# Designing a minibinder against a HigA family antidote protein

The target is an addiction module antidote protein of the HigA family, from Verrucomicrobiae.

Target sequence: MNLKTNPAAGLIHDELEARGIAASRAAEGMHIPRSRLSDIFGGRKGVSVDTALRIERYLGISASLLMRLQADFDLSKATREKGAELKRTIKPLTV

Starting binder sequence: HRERILEMIEDIRENLEIFVETLELAGGELEDKIDRLEEAVEETGEPEDIEAGIDAVERQIGIMARLVKIFKKFFEVNLEEVREVANQ

Predicted complex (target, then binder):
């Protein structure tokens, strides 16, 4: 699994651009700090369940879709960063 | 470097699985919205209800198009990385 950037963040960003909505206006409409959207788009934060529900309400992007994309990204990142060490240090349970 | 390229190809397969799964989810949601549009026609037939249903369907199609664009970029990056390793 090799997702280089967060596809949930990309989908939100591209939807805002397609609709011509500034990130600051979207944050205001979703009642979240502007910094939260900035951090999501900059890759510093993932999309939380609470934020996904607010985005679904505001933009119509399904929260289920956003959370699946976020989980895939989190797994991809963690596998790159920790995968080799976990494989070396944790042994599979034998039958 | 052959072994590295084969590992990178496996990463591409995994990204393909994610792409297919997310398109299936988004497609199921499109079907749900088409069902809502059908209900608007059958239950009321009001132009406003039909238009809202059409807008929801169109918006979902747009979301799916953006998903394709995002994954297209992921695959392009993956393939360029393979090309770079192959040329070392």
């Amino acid at each position: 699994m090799n997702l280089k950037t967060n596809p949930a963040a990309g989908l939100i960003h591209d939807e805002l651009e397609a609709r011509g909505i500034a990130a600051s206006r979207a944050a205001e409409g979703m009642h979240i700090p502007r910094s939260r959207l900035s951090d999501i788009f900059g890759g510093r934060k993932g999309v939380s369940v609470d934020t996904a529900l607010r985005i679904e309400r505001y933009l119509g992007i399904s929260a289920s879709l956003l959370m699946r994309l976020q989980a895939d990204f989190d797994l991809s990142k963690a596998t790159r960063e920790k995968g080799a060490e976990l494989k070396r240090t944790i042994k599979p349970l034998t039958v | 470097h052959r072994e590295r390229i084969l590992e990178m190809i496996e990463d591409i397969r995994e990204n393909l699985e994610i792409f297919v799964e997310t398109l299936e989810l988004a497609g199921g949601e499109l079907e749900d919205k088409i069902d809502r549009l059908e209900e608007a026609v059958e239950e009321t037939g009001e132009p406003e209800d039909i238009e809202a249903g059409i807008d929801a369907v169109e918006r979902q199609i747009g979301i799916m198009a953006r998903l394709v664009k995002i994954f297209k970029k992921f695959f392009e990056v993956n393939l360029e990385e393979v090309r770079e390793v192959a040329n070392q």

All structures and outcomes here are computed predictions, with no experimental check.

## Round 1

Problem: On the binder's first helix, N15 hydrogen-bonds to the backbone of target N2, and I18 rests against target M1, L3 and D72. What's the likely effect of N15→D/I18→L?

Solution: Likely no real change in binding, so the starting design stays. Both new residues reproduce the old contacts, probably because each is close in size to the one it replaces.

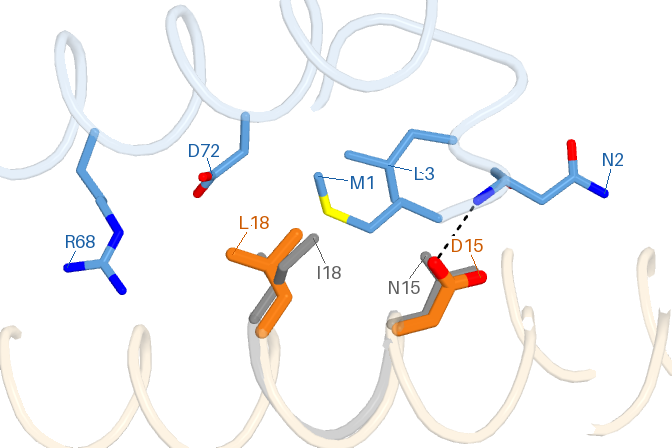
N15→D and I18→L near target M1, N2, L3 and D72, with old side chains gray, new ones orange and target residues blue. Only one of the repeated predictions is pictured each time, with dashes for its possible hydrogen bonds; the text goes by what most predictions agree on, which may be fewer bonds.

## Round 2

Problem: Binder N15 bonds to the target's N2 backbone, while E21 only grazes target R68. Is the N15→Y/E21→S variant a weaker or stronger partner?

Solution: Weaker, the prediction suggests. Y15 keeps the bond and leans on target M1 and L3, and S21 hydrogen-bonds to R68. However, binder D11 and E14 lose their hold on the target's first residues, perhaps displaced by the bulky ring.

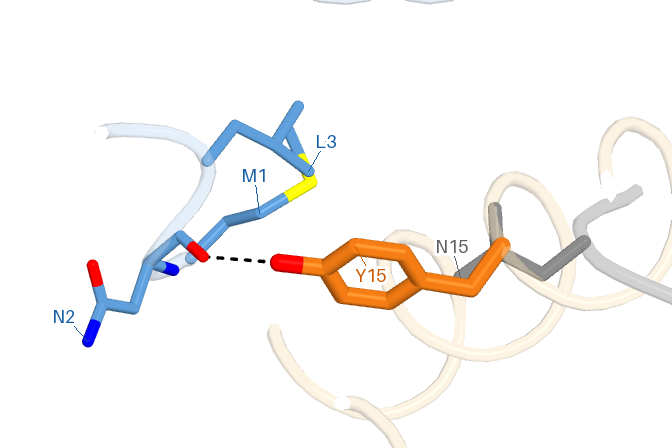
N15→Y beside target M1, N2 and L3.

## Round 3

Problem: Binder L25 lies against target L65 and R68, and K33 brushes target G60. Is L25→K/K33→V bad news for predicted binding?

Solution: Yes, it's bad news. K25 hydrogen-bonds to target S64 and still meets L65 but leaves R68, while V33 makes no lasting contact. A positive charge probably sits poorly between a leucine and an arginine.

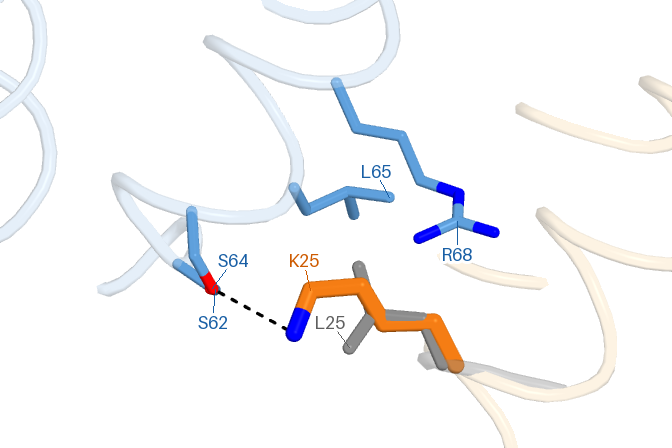
L25→K with target S62, S64, L65 and R68.

## Round 4

Problem: Binder E14 bonds to the backbone of target M1, and I18 touches target M1, L3 and D72. On the second helix, R59 sits near a like charge, target R19. What's the likely effect of E14→D/I18→L/R59→F?

Solution: Likely no real change in binding. The first two edits preserve their contacts, and F59 settles against target G60 and I61. Binder T22, I63 and F71 lose some packing, which may cancel any benefit of removing the repulsion.

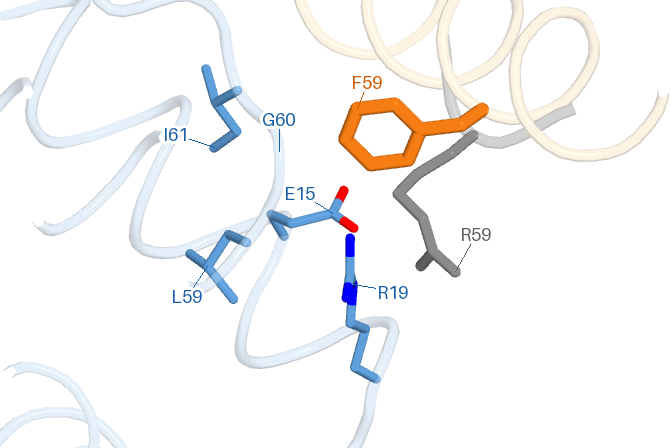
R59→F near target R19, G60 and I61.

## Round 5

Problem: Binder E29 hydrogen-bonds to target S62, F74 nestles against target L3, T5 and P7, and E81 forms a salt bridge with target K4. Is the E29→P/F74→L/E81→Q variant a weaker or stronger partner?

Solution: Much weaker, in the model. All three new residues only skim the target. Proline tends to disrupt helices, leucine covers less surface than phenylalanine, and glutamine cannot form a salt bridge, so each could contribute.

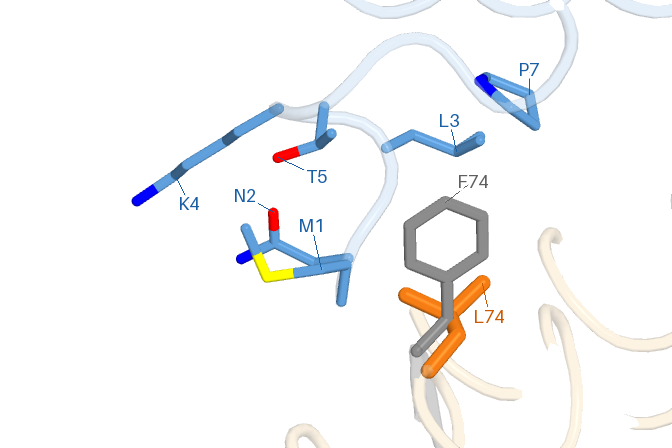
F74→L beside the target's N-terminal residues, including L3, T5 and P7.

## Round 6

Problem: Binder F71 touches target L69, and V77 lies against target K4. Is F71→Y/V77→D bad news for predicted binding?

Solution: No, neither good nor bad, and the starting design stays. Y71 makes only glancing contacts, and D77 has no steady partner despite the nearby lysine. The original contacts at these positions may contribute little.

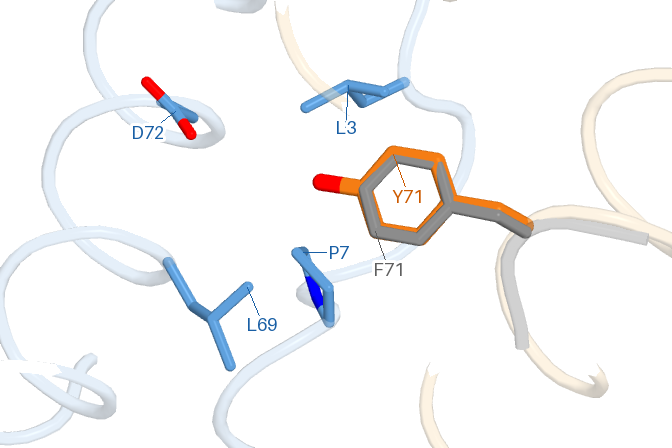
F71→Y with target L3, P7, L69 and D72.

## Round 7

Problem: Binder R59 lies near target R19, L67 meets target L11, L65 and L69, and F74 covers target L3, T5 and P7. What's the likely effect of R59→Y/L67→F/F74→N?

Solution: Likely a large loss in binding. The model cannot place the binder reliably, so there are no new contacts to read. Crowding among the leucines or losing the ring at 74 could be responsible.

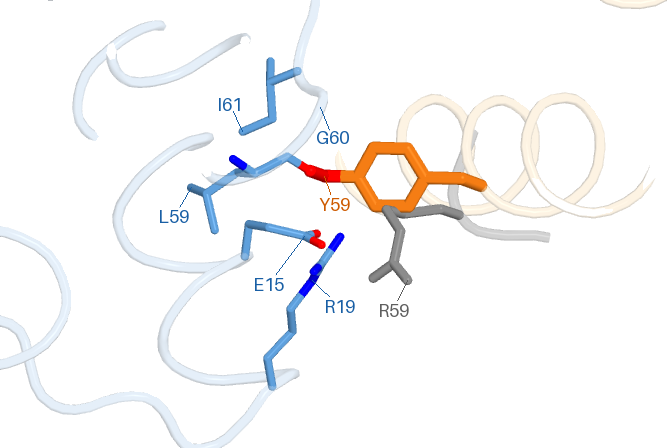
R59→Y near target R19, G60 and I61.

## Round 8

Problem: Binder A26 brushes target L65, F74 covers target L3, T5 and P7, and V77 touches target K4. Is the A26→S/F74→Q/V77→N variant a weaker or stronger partner?

Solution: Weaker, as predicted here. Q74 hydrogen-bonds to target T5, but S26 and N77 find no regular partner. Polar bonds, which compete with water, probably fail to repay the lost nonpolar packing.

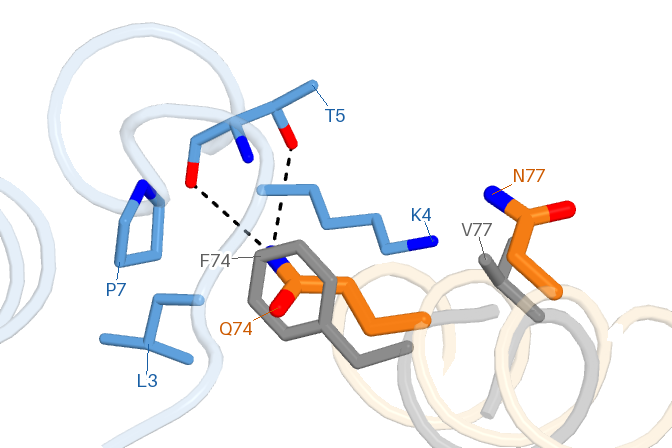
F74→Q and V77→N with target L3, K4, T5 and P7.

## Round 9

Problem: Binder N15 bonds to the target's N2 backbone, E21 grazes target R68, and E29 bonds to target S62. Is N15→D/E21→D/E29→D bad news for predicted binding?

Solution: No, it's good news, and all three edits carry forward in the best design so far. D29 keeps the S62 bond, while D15 and D21 touch the target only lightly. The contacts do not explain the gain.

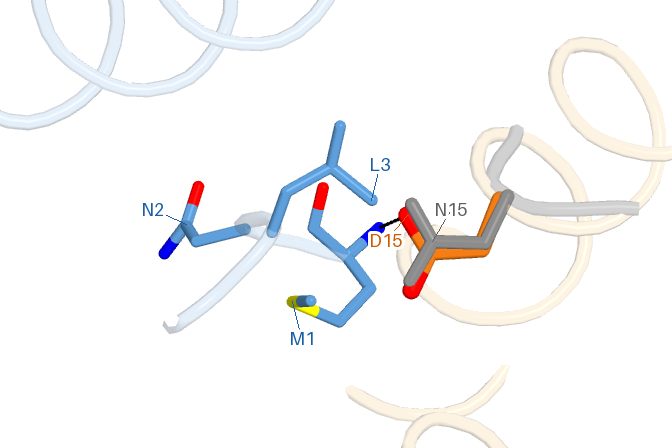
N15→D beside target M1, N2 and L3.

## Round 10

Problem: In the best design so far, D15 skims target M1, N2 and L3, K33 brushes target G60, and F74 rests on target L3 and P7. What's the likely effect of D15→R/K33→R/F74→Y?

Solution: Likely a large loss in binding. R15 pairs with target D72 and S76, and R33 bonds to the G60 backbone. Yet Y74 trades P7 for M1, and binder E81 loses its salt bridge to target K4. The larger side chains may push the target's N-terminal loop out of position.

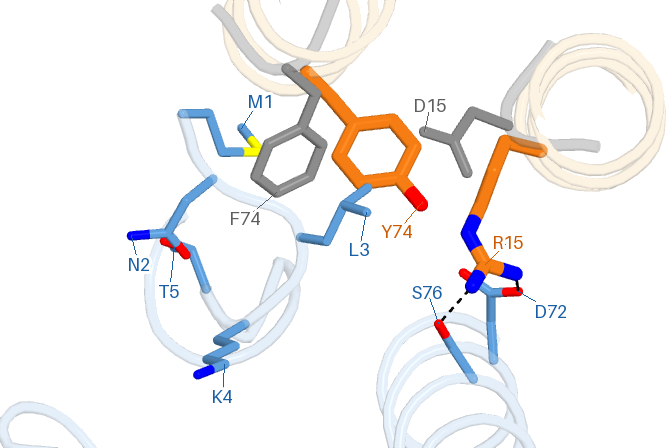
D15→R and F74→Y with target M1, L3, K4, D72 and S76.

## Round 11

Problem: Binder D15 skims the target's first residues, D29 bonds to target S62, and F74 rests on target L3 and P7. Is the D15→V/D29→Y/F74→T variant a weaker or stronger partner?

Solution: Weaker, the model indicates. V15 meets L3, and Y29 hydrogen-bonds to target S62 and S64, but T74 hardly reaches the loop. Losing the large ring plausibly outweighs those additions.

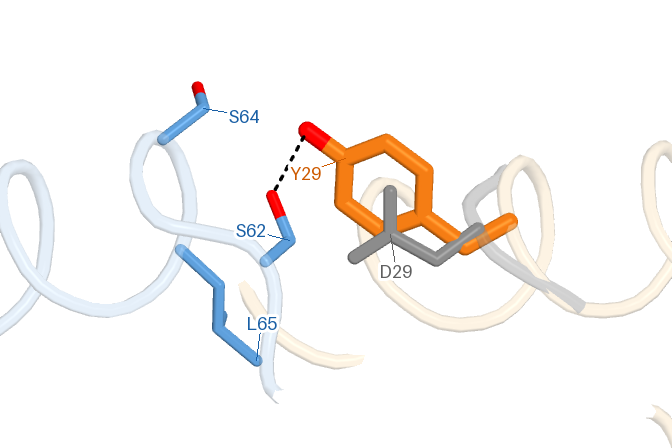
D29→Y with target S62, S64 and L65.

## Round 12

Problem: Binder R2 has no regular target contact, I18 touches target L3 and D72, and F74 rests on target L3 and P7. Is R2→L/I18→S/F74→H bad news for predicted binding?

Solution: Yes, it's bad news. L2 stays off the interface, S18 hydrogen-bonds to target R68 and D72, and H74 bonds to the target's N2 backbone, keeping L3 but leaving P7. Again, hydrogen bonds seem a poor exchange for hydrophobic contact.

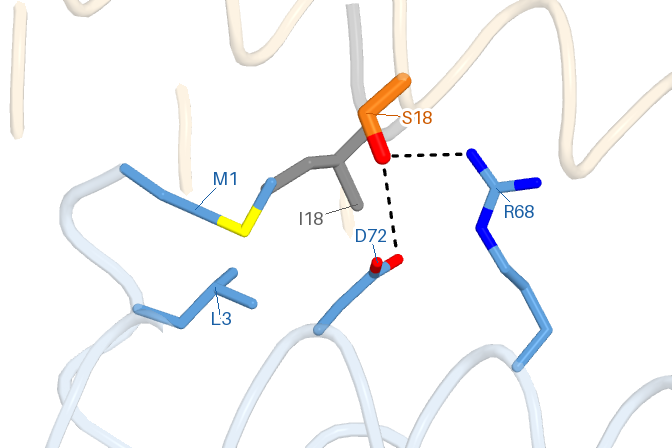
I18→S with target M1, L3, R68 and D72.

## Round 13

Problem: Binder D29 bonds to target S62, and I70 fits against P7, G10 and L11 on a target helix. What's the likely effect of D29→M/I70→R?

Solution: Likely a large loss in binding, with no dependable placement of the binder. Glycine leaves a shallow hollow between nonpolar neighbours, which probably suits isoleucine better than a long, charged arginine. Methionine also cannot replace the acid's hydrogen bond.

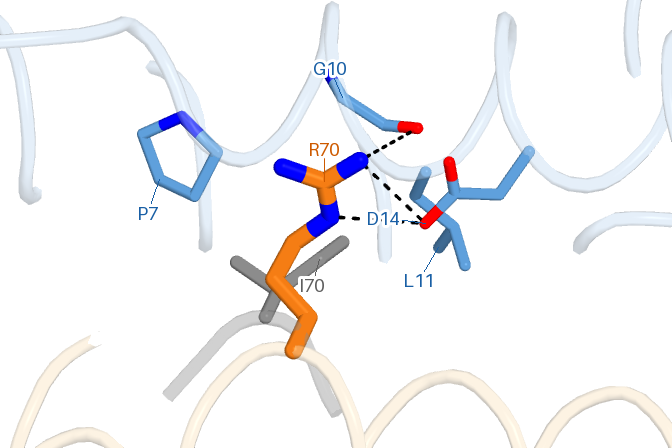
I70→R with target P7, G10, L11 and D14.

## Round 14

Problem: Binder I18 touches target L3 and D72, D29 bonds to target S62, and I70 covers target P7, G10 and L11. Is the I18→K/D29→T/I70→H variant a weaker or stronger partner?

Solution: Much weaker, by prediction, and the binder's position is uncertain. Both isoleucines become polar, which may spoil the packing on both helices at once.

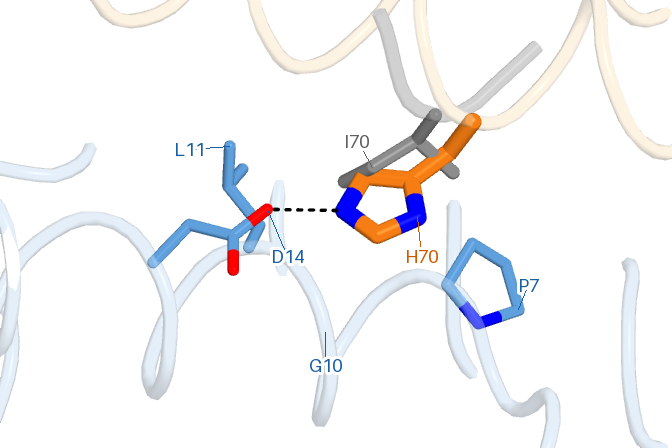
I70→H with target P7, G10, L11 and D14.

## Round 15

Problem: Binder E14 grazes target M1, D21 grazes target R68, and I70 covers target P7, G10 and L11. Is E14→G/D21→L/I70→K bad news for predicted binding?

Solution: Yes, very bad news, and no trustworthy complex emerges. Glycine may loosen the first helix, but a polar residue at 70 is what this round shares with the previous two, making it the leading suspect.

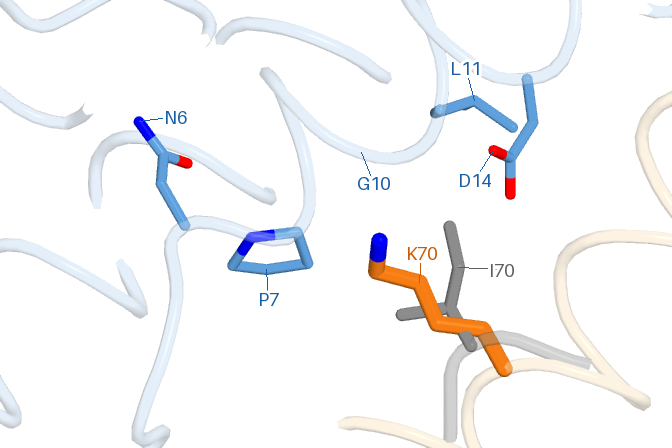
I70→K, with the variant overlaid on the earlier design's pose, near target P7, G10, L11 and D14.

## Round 16

Problem: Binder I12 has no regular target contact, while R59 lies against target R19, positive charge beside positive charge. What's the likely effect of I12→V/R59→D?

Solution: Likely a gain in binding, and both edits join the best design so far. D59 forms a salt bridge with R19, and binder K33 now bonds to the target's G60 backbone. V12 stays off the interface, so turning repulsion into attraction is the likeliest cause, though it is not tested alone.

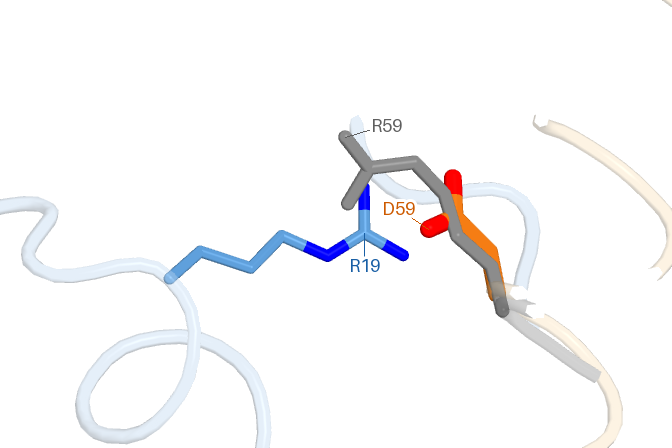
R59→D with target R19.

## Round 17

Problem: Binder R4 and E10 make no lasting target contact, and L25 lies against target L65 and R68. Is the R4→E/E10→Q/L25→I variant a weaker or stronger partner?

Solution: Stronger, the prediction suggests, and all three edits enter the best design so far. E4 and Q10 remain off the interface, I25 keeps the same partners, and binder D21 now presses against R68. Isoleucine's shape may improve the local fit, though the two distant edits could also matter.

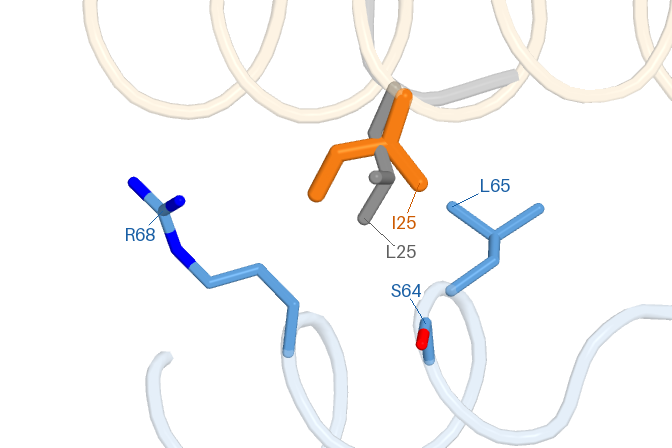
L25→I with target S64, L65 and R68.

## Round 18

Problem: Binder D15 now bonds to the target's N2 backbone, I25 meets target L65 and R68, and F74 rests on target L3 and P7. Is D15→N/I25→L/F74→I bad news for predicted binding?

Solution: Yes, it's bad news. N15 loses the bond, L25 shifts from R68 toward target S64, and I74 keeps only L3. Binder N78 also lets go of target N2. A looser grip on the N-terminal loop is a plausible cause.

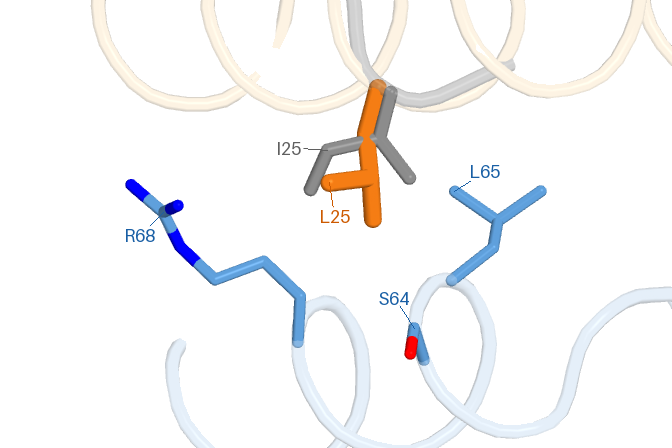
I25→L with target S64, L65 and R68.

## What this target wants from a binder

The best design overall comes from round 17 and carries R4→E/E10→Q/I12→V/N15→D/E21→D/L25→I/E29→D/R59→D. It is predicted to bind far better than the starting design, with a confidently modelled interface.

Final binder sequence: HREEILEMIQDVREDLEIFVDTLEIAGGDLEDKIDRLEEAVEETGEPEDIEAGIDAVEDQIGIMARLVKIFKKFFEVNLEEVREVANQ

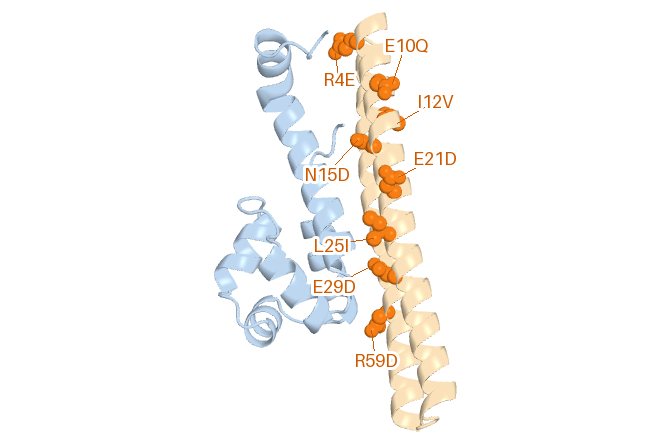
The final complex, with the target pale blue, the binder pale orange and side chains that differ from the start as orange spheres.

The predictions favor a hydrophobic centre. Binder I70 covers target P7, G10 and L11, and F74 covers target L3 and P7. Every variant replacing either fares worse, although each carries other edits too. Around them, binder I18 meets target M1 and L3, I25 meets target L65 and R68, I63 meets target L11 and I61, and L67 meets target L69. Leucine appears acceptable at 18, and positions 71 and 77 tolerate some change.

At the edges, the predictions favor complementary charges: binder D59 with target R19, D21 with target R68, E81 with target K4, and R66 with target E15. Acidic side chains also supply hydrogen bonds, from binder D15 to the target's N2 backbone and from D29 to target S62.

The predictions argue against polar or charged residues at 70, anything tried in place of phenylalanine at 74, bulky residues at 15, and positive charges at 25 or 59. Above all, they favor keeping nonpolar packing intact over trading it for extra hydrogen bonds.